# Side-chain swaps in a minibinder against plasmid stabilization protein

The target is plasmid stabilization protein.

Target sequence: MNVHWTHNAIEHLANIYEYITLNSPTYARQMVDRLTRRSAQIADQPLSGRRVPEYPAEDVRELIENPYRIIYRIKKDRIDVLAVIHGARLMPDAFEKNGG

Starting binder sequence: MDFNEEELYEIGDLEYDEDKDIFELKINGVELTIDMSDFESEEEEEKAYEKWKEKLGEDIANKLLVIIQVLKVVPRSEKLEVFKKFKNKLFKR

This is the structural model for those sequences.
């Protein structure tokens, strides 16, 4: 199943790299690598992610790559990675649900 | 002696051929051709990393590999914009 990373999620990766690299450039690279490699797991096993408590009714799921949460939405023919956020952060209101 | 070094990277214009998925750029006088089809295996990634490290140093090689990993999850129509964004953040211009 195709996985698409939104601009918001890509920006989160850039910010994560910049934050970590202040103290450890090696760890920064490794973390971004781990996060992006999870794209293959999402593509292969989209239902393996846990439902997100903040959005219980929809096809929004998460994978954990401590300390980060990879938030994604399962659509008919595509999966969108919506955000990569620190586990202690509140879920943003910015995920628009197309109630369609 | 500890100068407050702003990272000094001489980076030329970034060119992207979307049909071939190939980037061309120059960093510190070194011409780079980055063909995204050459990064399908960890072995190919390691070979590219070592080549960049030898020519450009470990810092630049790490940043280039991070950009490549991100570009793997980005559609071609958006790769140039994403490459530019990461380049500007990682190479401090």
């Amino acid at each position: 199943m195709n996985v698409h990373w939104t601009h918001n999620a890509i920006e989160h990766l850039a910010n994560i790299y910049e934050y970590i690299t202040l103290n450890s450039p090696t760890y920064a690279r490794q973390m971004v690598d781990r996060l992006t490699r999870r794209s293959a797991q999402i593509a292969d096993q989209p239902l393996s992610g846990r439902r997100v408590p903040e959005y219980p009714a929809e096809d929004v799921r998460e994978l954990i790559e401590n300390p980060y949460r990879i938030i994604y939405r399962i659509k008919k023919d595509r999966i969108d990675v919506l955000a990569v956020i620190h586990g202690a952060r509140l879920m943003p209101d910015a995920f628009e649900k197309n109630g369609g | 002696m500890d100068f407050n070094e702003e990272e000094l990277y001489e980076i030329g214009d970034l060119e992207y051929d979307e049909d071939k998925d190939i980037f061309e750029l120059k960093i510190n006088g070194v011409e780079l051709t980055i063909d995204m089809s050459d990064f399908e295996s960890e072995e190919e990634e390691e070979k590219a990393y070592e080549k960049w490290k030898e020519k450009l140093g470990e810092d630049i090689a790490n940043k280039l590999l991070v950009i490549i990993q991100v570009l793997k999850v980005v559609p071609r129509s958006e790769k140039l914009e994403v490459f530019k964004k990461f380049k500007n953040k990682l190479f401090k211009r």

All structures and binding effects described here are computed rather than measured.

## Tyr49Phe

The first mutant carries Tyr49Phe in the binder's helix 1, and the swap is expected to help. The tyrosine has no stable partner on the target, whereas phenylalanine rests against the target's Arg29. Losing the hydroxyl may let the ring settle more easily beside that long side chain. This mutant becomes the reference, the best design so far, on which further swaps are made and judged.

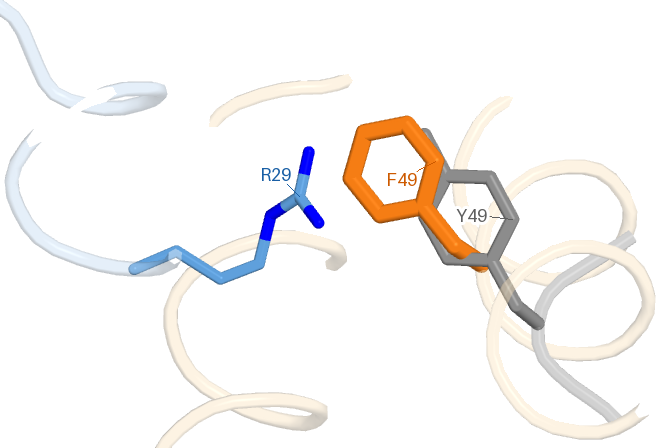
Tyr49Phe, with the old side chain in gray, the new one in orange and the target's Arg29 in blue. The close-ups each come from a single predicted structure, whose polar contacts are dashed; only those that persist from model to model count as bonds in the text.

## Val73Leu, Val82Ile, Lys89Arg and Leu90Phe

Val73Leu in helix 2 comes with Val82Ile, Lys89Arg and Leu90Phe in helix 3, and together they are expected to help. Leu73 keeps valine's contacts with the target's Trp5 and Thr36 and reaches Ile10. Ile82 also lies against target Ile10, which Val82 only grazes.

Arg89 retains lysine's contacts, including a salt bridge to target Glu11 and a hydrogen bond to Asn15, and adds a salt bridge to Glu18. Phe90 covers target Ala14, Tyr17 and Glu18, where leucine meets only Tyr17. Larger side chains probably fill the interface better, though no single swap can take the credit. All four enter the reference.

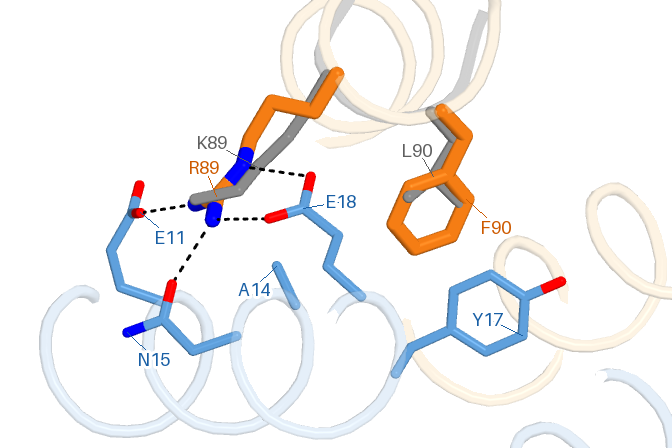
Lys89Arg and Leu90Phe beside the target's Glu11, Ala14, Asn15, Tyr17 and Glu18.

## Gln69Phe

In helix 2, Gln69Phe is expected to help. Glutamine leans only on the target's Thr36, while phenylalanine spans Val32, Asp33 and Thr36. A broad ring plausibly suits the nonpolar surface that valine and the threonine methyl group offer. Elsewhere, binder Asn62 picks up target Pro25 and binder Val74 leaves target Ile10. Phe69 is carried forward.

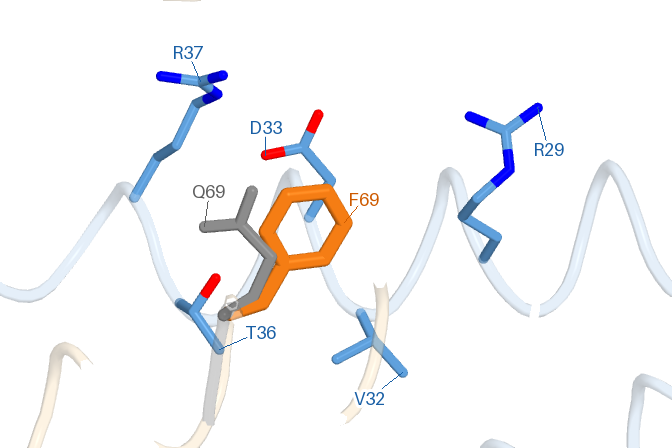
Gln69Phe among the target's Arg29, Val32, Asp33, Thr36 and Arg37.

## Phe69Pro

Phe69Pro, at the same position, is expected to hurt badly. Proline keeps the target's Thr36 but gives up Val32 and Asp33, and binder Phe49 comes away from target Arg29. Proline also lacks the backbone amide hydrogen that a helix relies on, so distortion of helix 2 may compound the lost packing. The reference keeps Phe69.

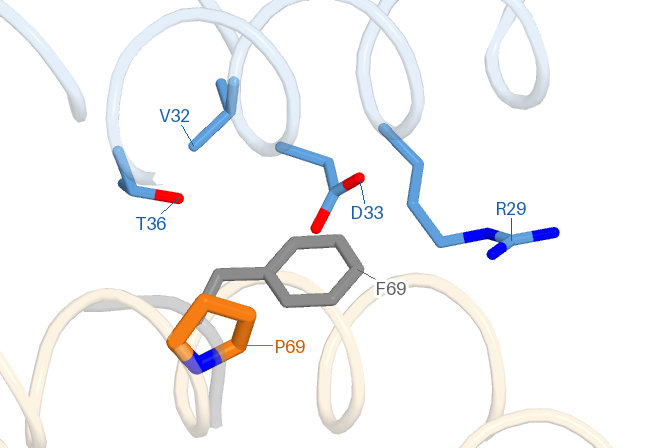
Phe69Pro with the target's Arg29, Val32, Asp33 and Thr36.

## Arg89Gln

Little change is expected from Arg89Gln in helix 3. Arginine touches the target's Ala14, hydrogen-bonds to Asn15 and forms a salt bridge with Glu18. Glutamine leaves Ala14 but hydrogen-bonds to both of the others, which suggests that a neutral polar group can stand in for the charge. Arg89 stays.

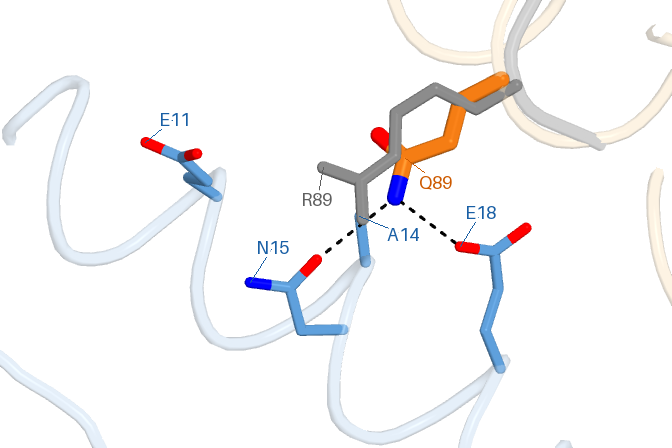
Arg89Gln facing the target's Glu11, Ala14, Asn15 and Glu18.

## Phe69Arg

The helix 2 swap Phe69Arg is expected to hurt. Arginine gains a salt bridge to the target's Asp33, but abandons Val32 and Thr36 and brings its positive charge close to target Arg37. The ion pair apparently cannot pay for the lost packing and the likely repulsion. The mutant is set aside.

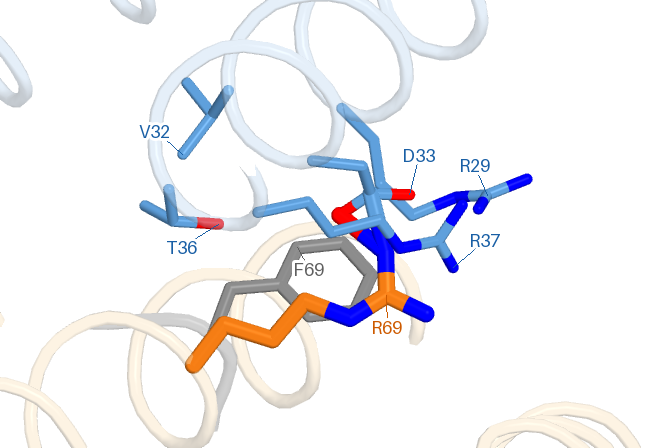
Phe69Arg near the target's Arg29, Val32, Asp33, Thr36 and Arg37.

## Leu73Asn

One turn along helix 2, Leu73Asn is expected to hurt. Asparagine still meets the target's Trp5 and adds a hydrogen bond to Ser39, but both it and binder Phe69 lose touch with target Thr36. An amide is costly to take out of water, and probably makes a poor substitute for leucine in this largely nonpolar spot. Leu73 remains.

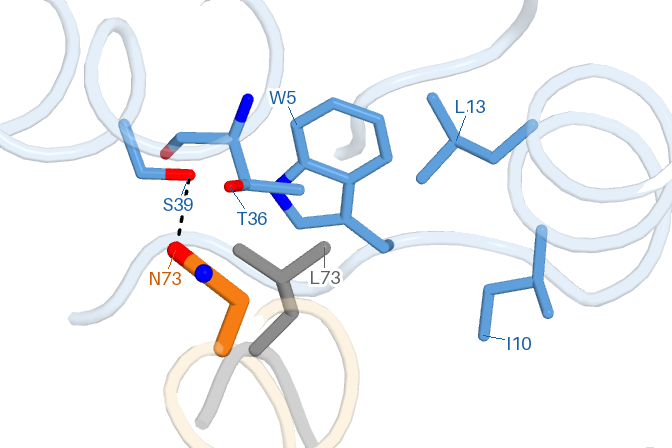
Leu73Asn with the target's Trp5, Ile10, Leu13, Thr36 and Ser39.

## Thr33Ile, Glu42Gln, Phe69Tyr and Phe86Tyr

This mutant combines Thr33Ile in strand 3 with Glu42Gln, Phe69Tyr and Phe86Tyr in helices 1, 2 and 3, and the set is expected to be neutral. Binder position 33 makes no lasting target contact before or after. Gln42 stays against target Arg37 without the salt bridge, and Tyr69 covers the same residues as phenylalanine. Tyr86 keeps target Ile10 and Ala14, adding packing and a hydrogen bond with Glu11. The effects may cancel or may each be small, and none of these swaps is kept.

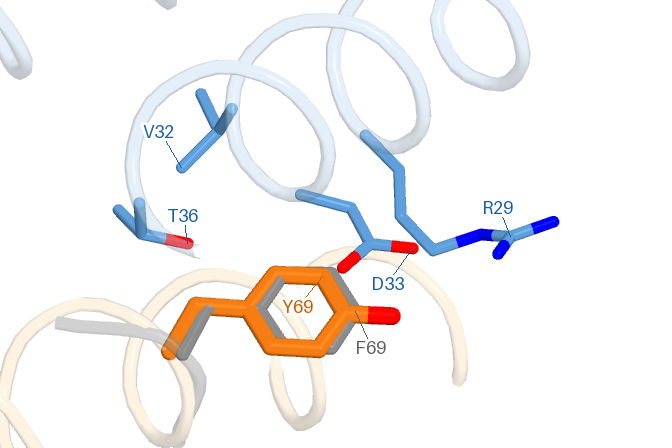
Phe69Tyr in the combined mutant, beside the target's Arg29, Val32, Asp33 and Thr36.

## Leu73Ile

Leu73Ile in helix 2 is expected to make little difference. Isoleucine preserves the packing against the target's Trp5 and Thr36 and extends to Ser39, although binder Phe69 slips off Thr36. Taken with the asparagine result, this suggests that hydrophobic character matters more here than where the side chain branches. The reference retains leucine.

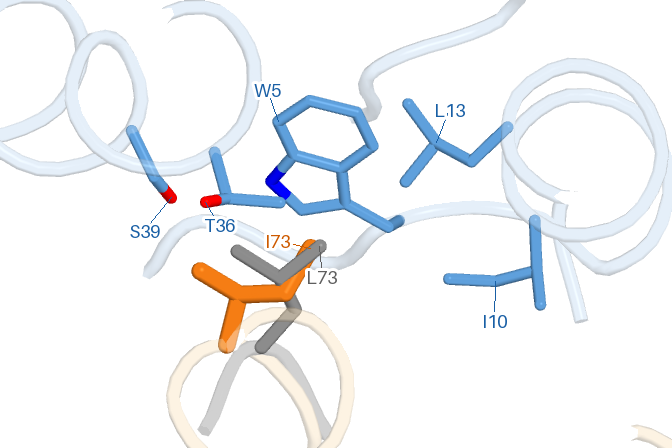
Leu73Ile among the target's Trp5, Ile10, Leu13, Thr36 and Ser39.

## Glu81Met

In helix 3, Glu81Met is expected neither to help nor to hurt. Glutamate and methionine both merely brush the target's His7, so the position seems too peripheral for its charge to matter. Binder Val74 regains target Ile10 without evident benefit, and the swap is dropped.

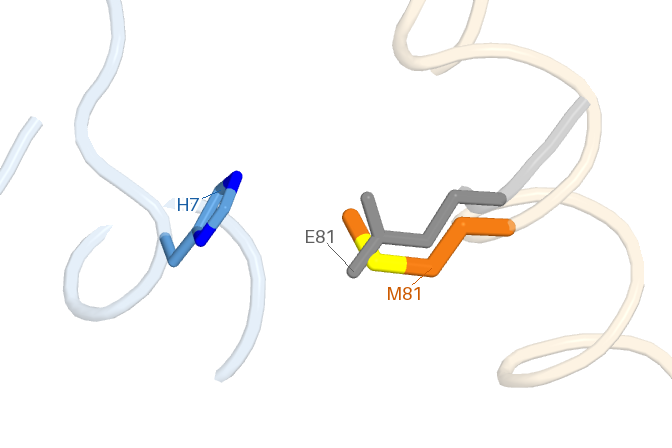
Glu81Met next to the target's His7.

## Phe69Tyr

On its own, Phe69Tyr is expected to leave binding much as it is. The ring still lies over the target's Val32 and Asp33, though it loses Thr36, and binder Lys85 gains a salt bridge to target Glu11. Either aromatic ring appears to serve at this point on helix 2. Phe69 stays in the reference.

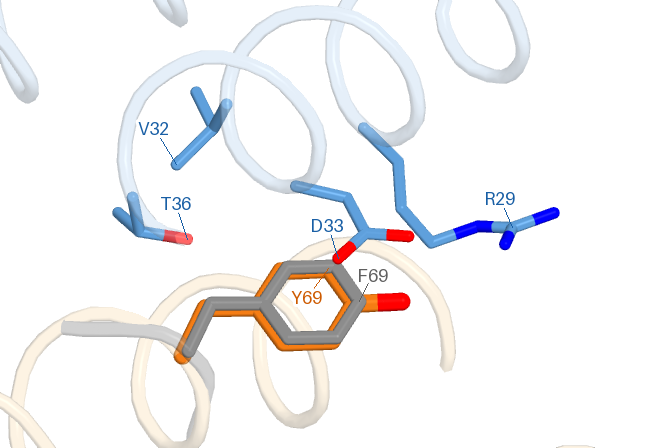
Phe69Tyr alone, with the target's Arg29, Val32, Asp33 and Thr36.

## Phe49Pro

Back in helix 1, Phe49Pro is expected to hurt. The ring's contact with the target's Arg29 disappears, and proline finds no steady partner in its place. The salt bridge from binder Glu42 to target Arg37 also goes, hinting that proline disturbs the helix beyond its own position. The swap is not kept.

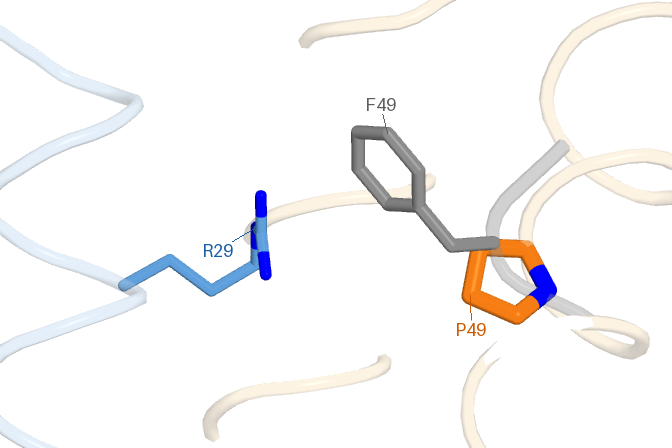
Phe49Pro beside the target's Arg29.

## Glu42Ala

No real change is expected from Glu42Ala, also in helix 1. Glutamate lies along the target's Arg37 and forms a salt bridge with it, while alanine scarcely reaches it. That pairing seems dispensable, perhaps because water competes well for both charges. The reference is unchanged.

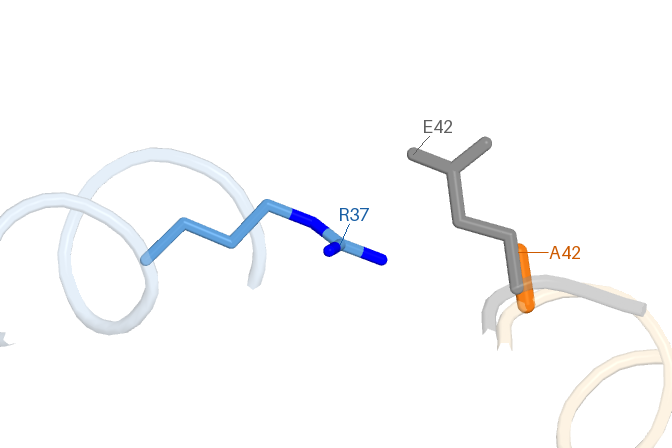
Glu42Ala opposite the target's Arg37.

## Lys63His

The Lys63His swap in helix 2 is expected to be neutral. Like lysine, histidine sits against the target's Tyr17, and it adds hydrogen bonding to that residue, partly involving backbone. The contacts do not explain why this brings no gain. Lys63 is retained.

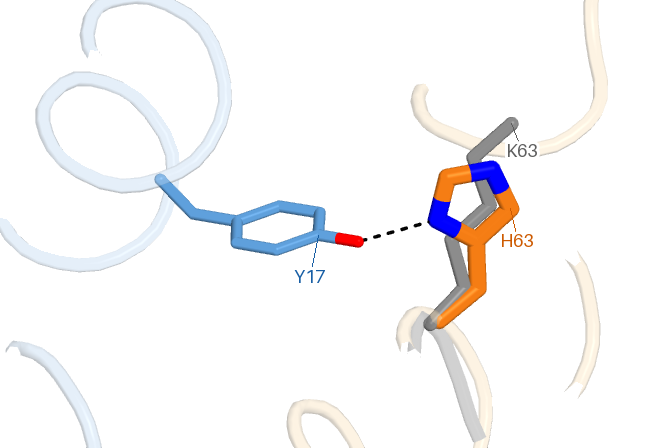
Lys63His with the target's Tyr17.

## Phe49Met

With Phe49Met in helix 1, binding is expected to stay about the same. Methionine only skims the target's Arg29, where phenylalanine packs against it, so that contact alone cannot account for the results at this position. A nonpolar side chain that is comfortable in a helix may be what matters, which would fit the poorer showing of both tyrosine and proline. Phe49 stays.

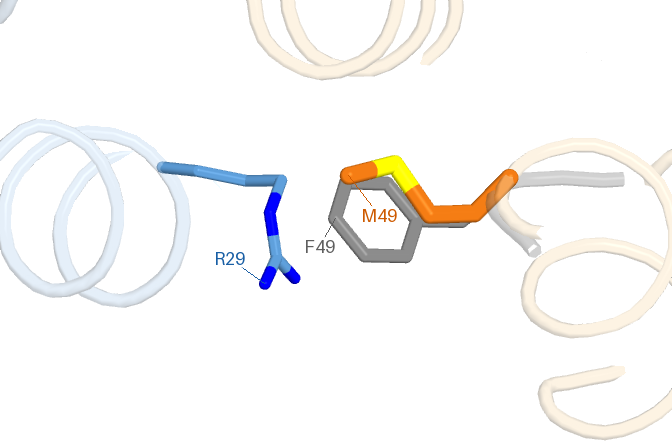
Phe49Met near the target's Arg29.

## Glu58Asp

Glu58Asp in helix 2 is expected to have little effect. Glutamate makes only glancing contact with the target's Thr26, and the shorter aspartate has no consistent partner, so there is probably little to lose. Binder Glu42 comes near the like-charged target Asp33 at no apparent cost. The swap is not carried forward.

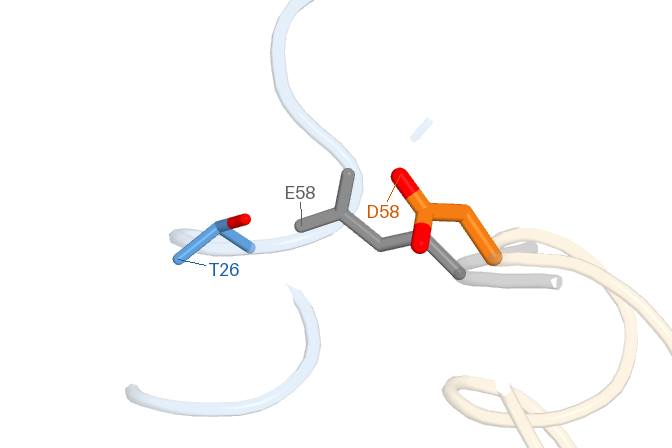
Glu58Asp beside the target's Thr26.

## The design with Tyr49Phe, Gln69Phe, Val73Leu, Val82Ile, Lys89Arg and Leu90Phe

The best design overall is the reference reached with Gln69Phe. Together its six swaps are expected to help greatly relative to the start, and its interface is predicted with confidence.

Final binder sequence: MDFNEEELYEIGDLEYDEDKDIFELKINGVELTIDMSDFESEEEEEKAFEKWKEKLGEDIANKLLVIIFVLKLVPRSEKLEIFKKFKNRFFKR

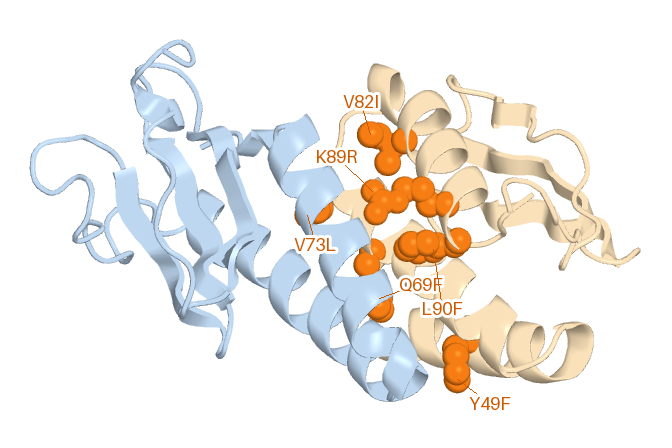
The whole final complex, with the target in pale blue, the binder in pale orange and the side chains that differ from the start as orange spheres.

## What this target wants from a binder

The predictions favor nonpolar packing from the binder's helix 2: an aromatic ring at 69 over the target's Val32, Asp33 and Thr36, and leucine or isoleucine at 73 against target Trp5 and Thr36. In helix 1, they favor phenylalanine or methionine at 49, near target Arg29. Binder Asn62, Val66 and Val70 also line the interface, but no swap tests them.

On helix 3, the favored design sets Ile82 and Phe86 against target Ile10, and Phe90 across target Ala14, Tyr17 and Glu18, although the support for 82 and 90 comes only from a combined mutant. At binder position 89, either arginine or glutamine can engage target Asn15 and Glu18.

The predictions argue against proline at binder positions 49 and 69, and against trading nonpolar packing for a polar interaction, as with arginine at 69 or asparagine at 73. They are largely indifferent to the swaps tried at 42, 58, 63 and 81.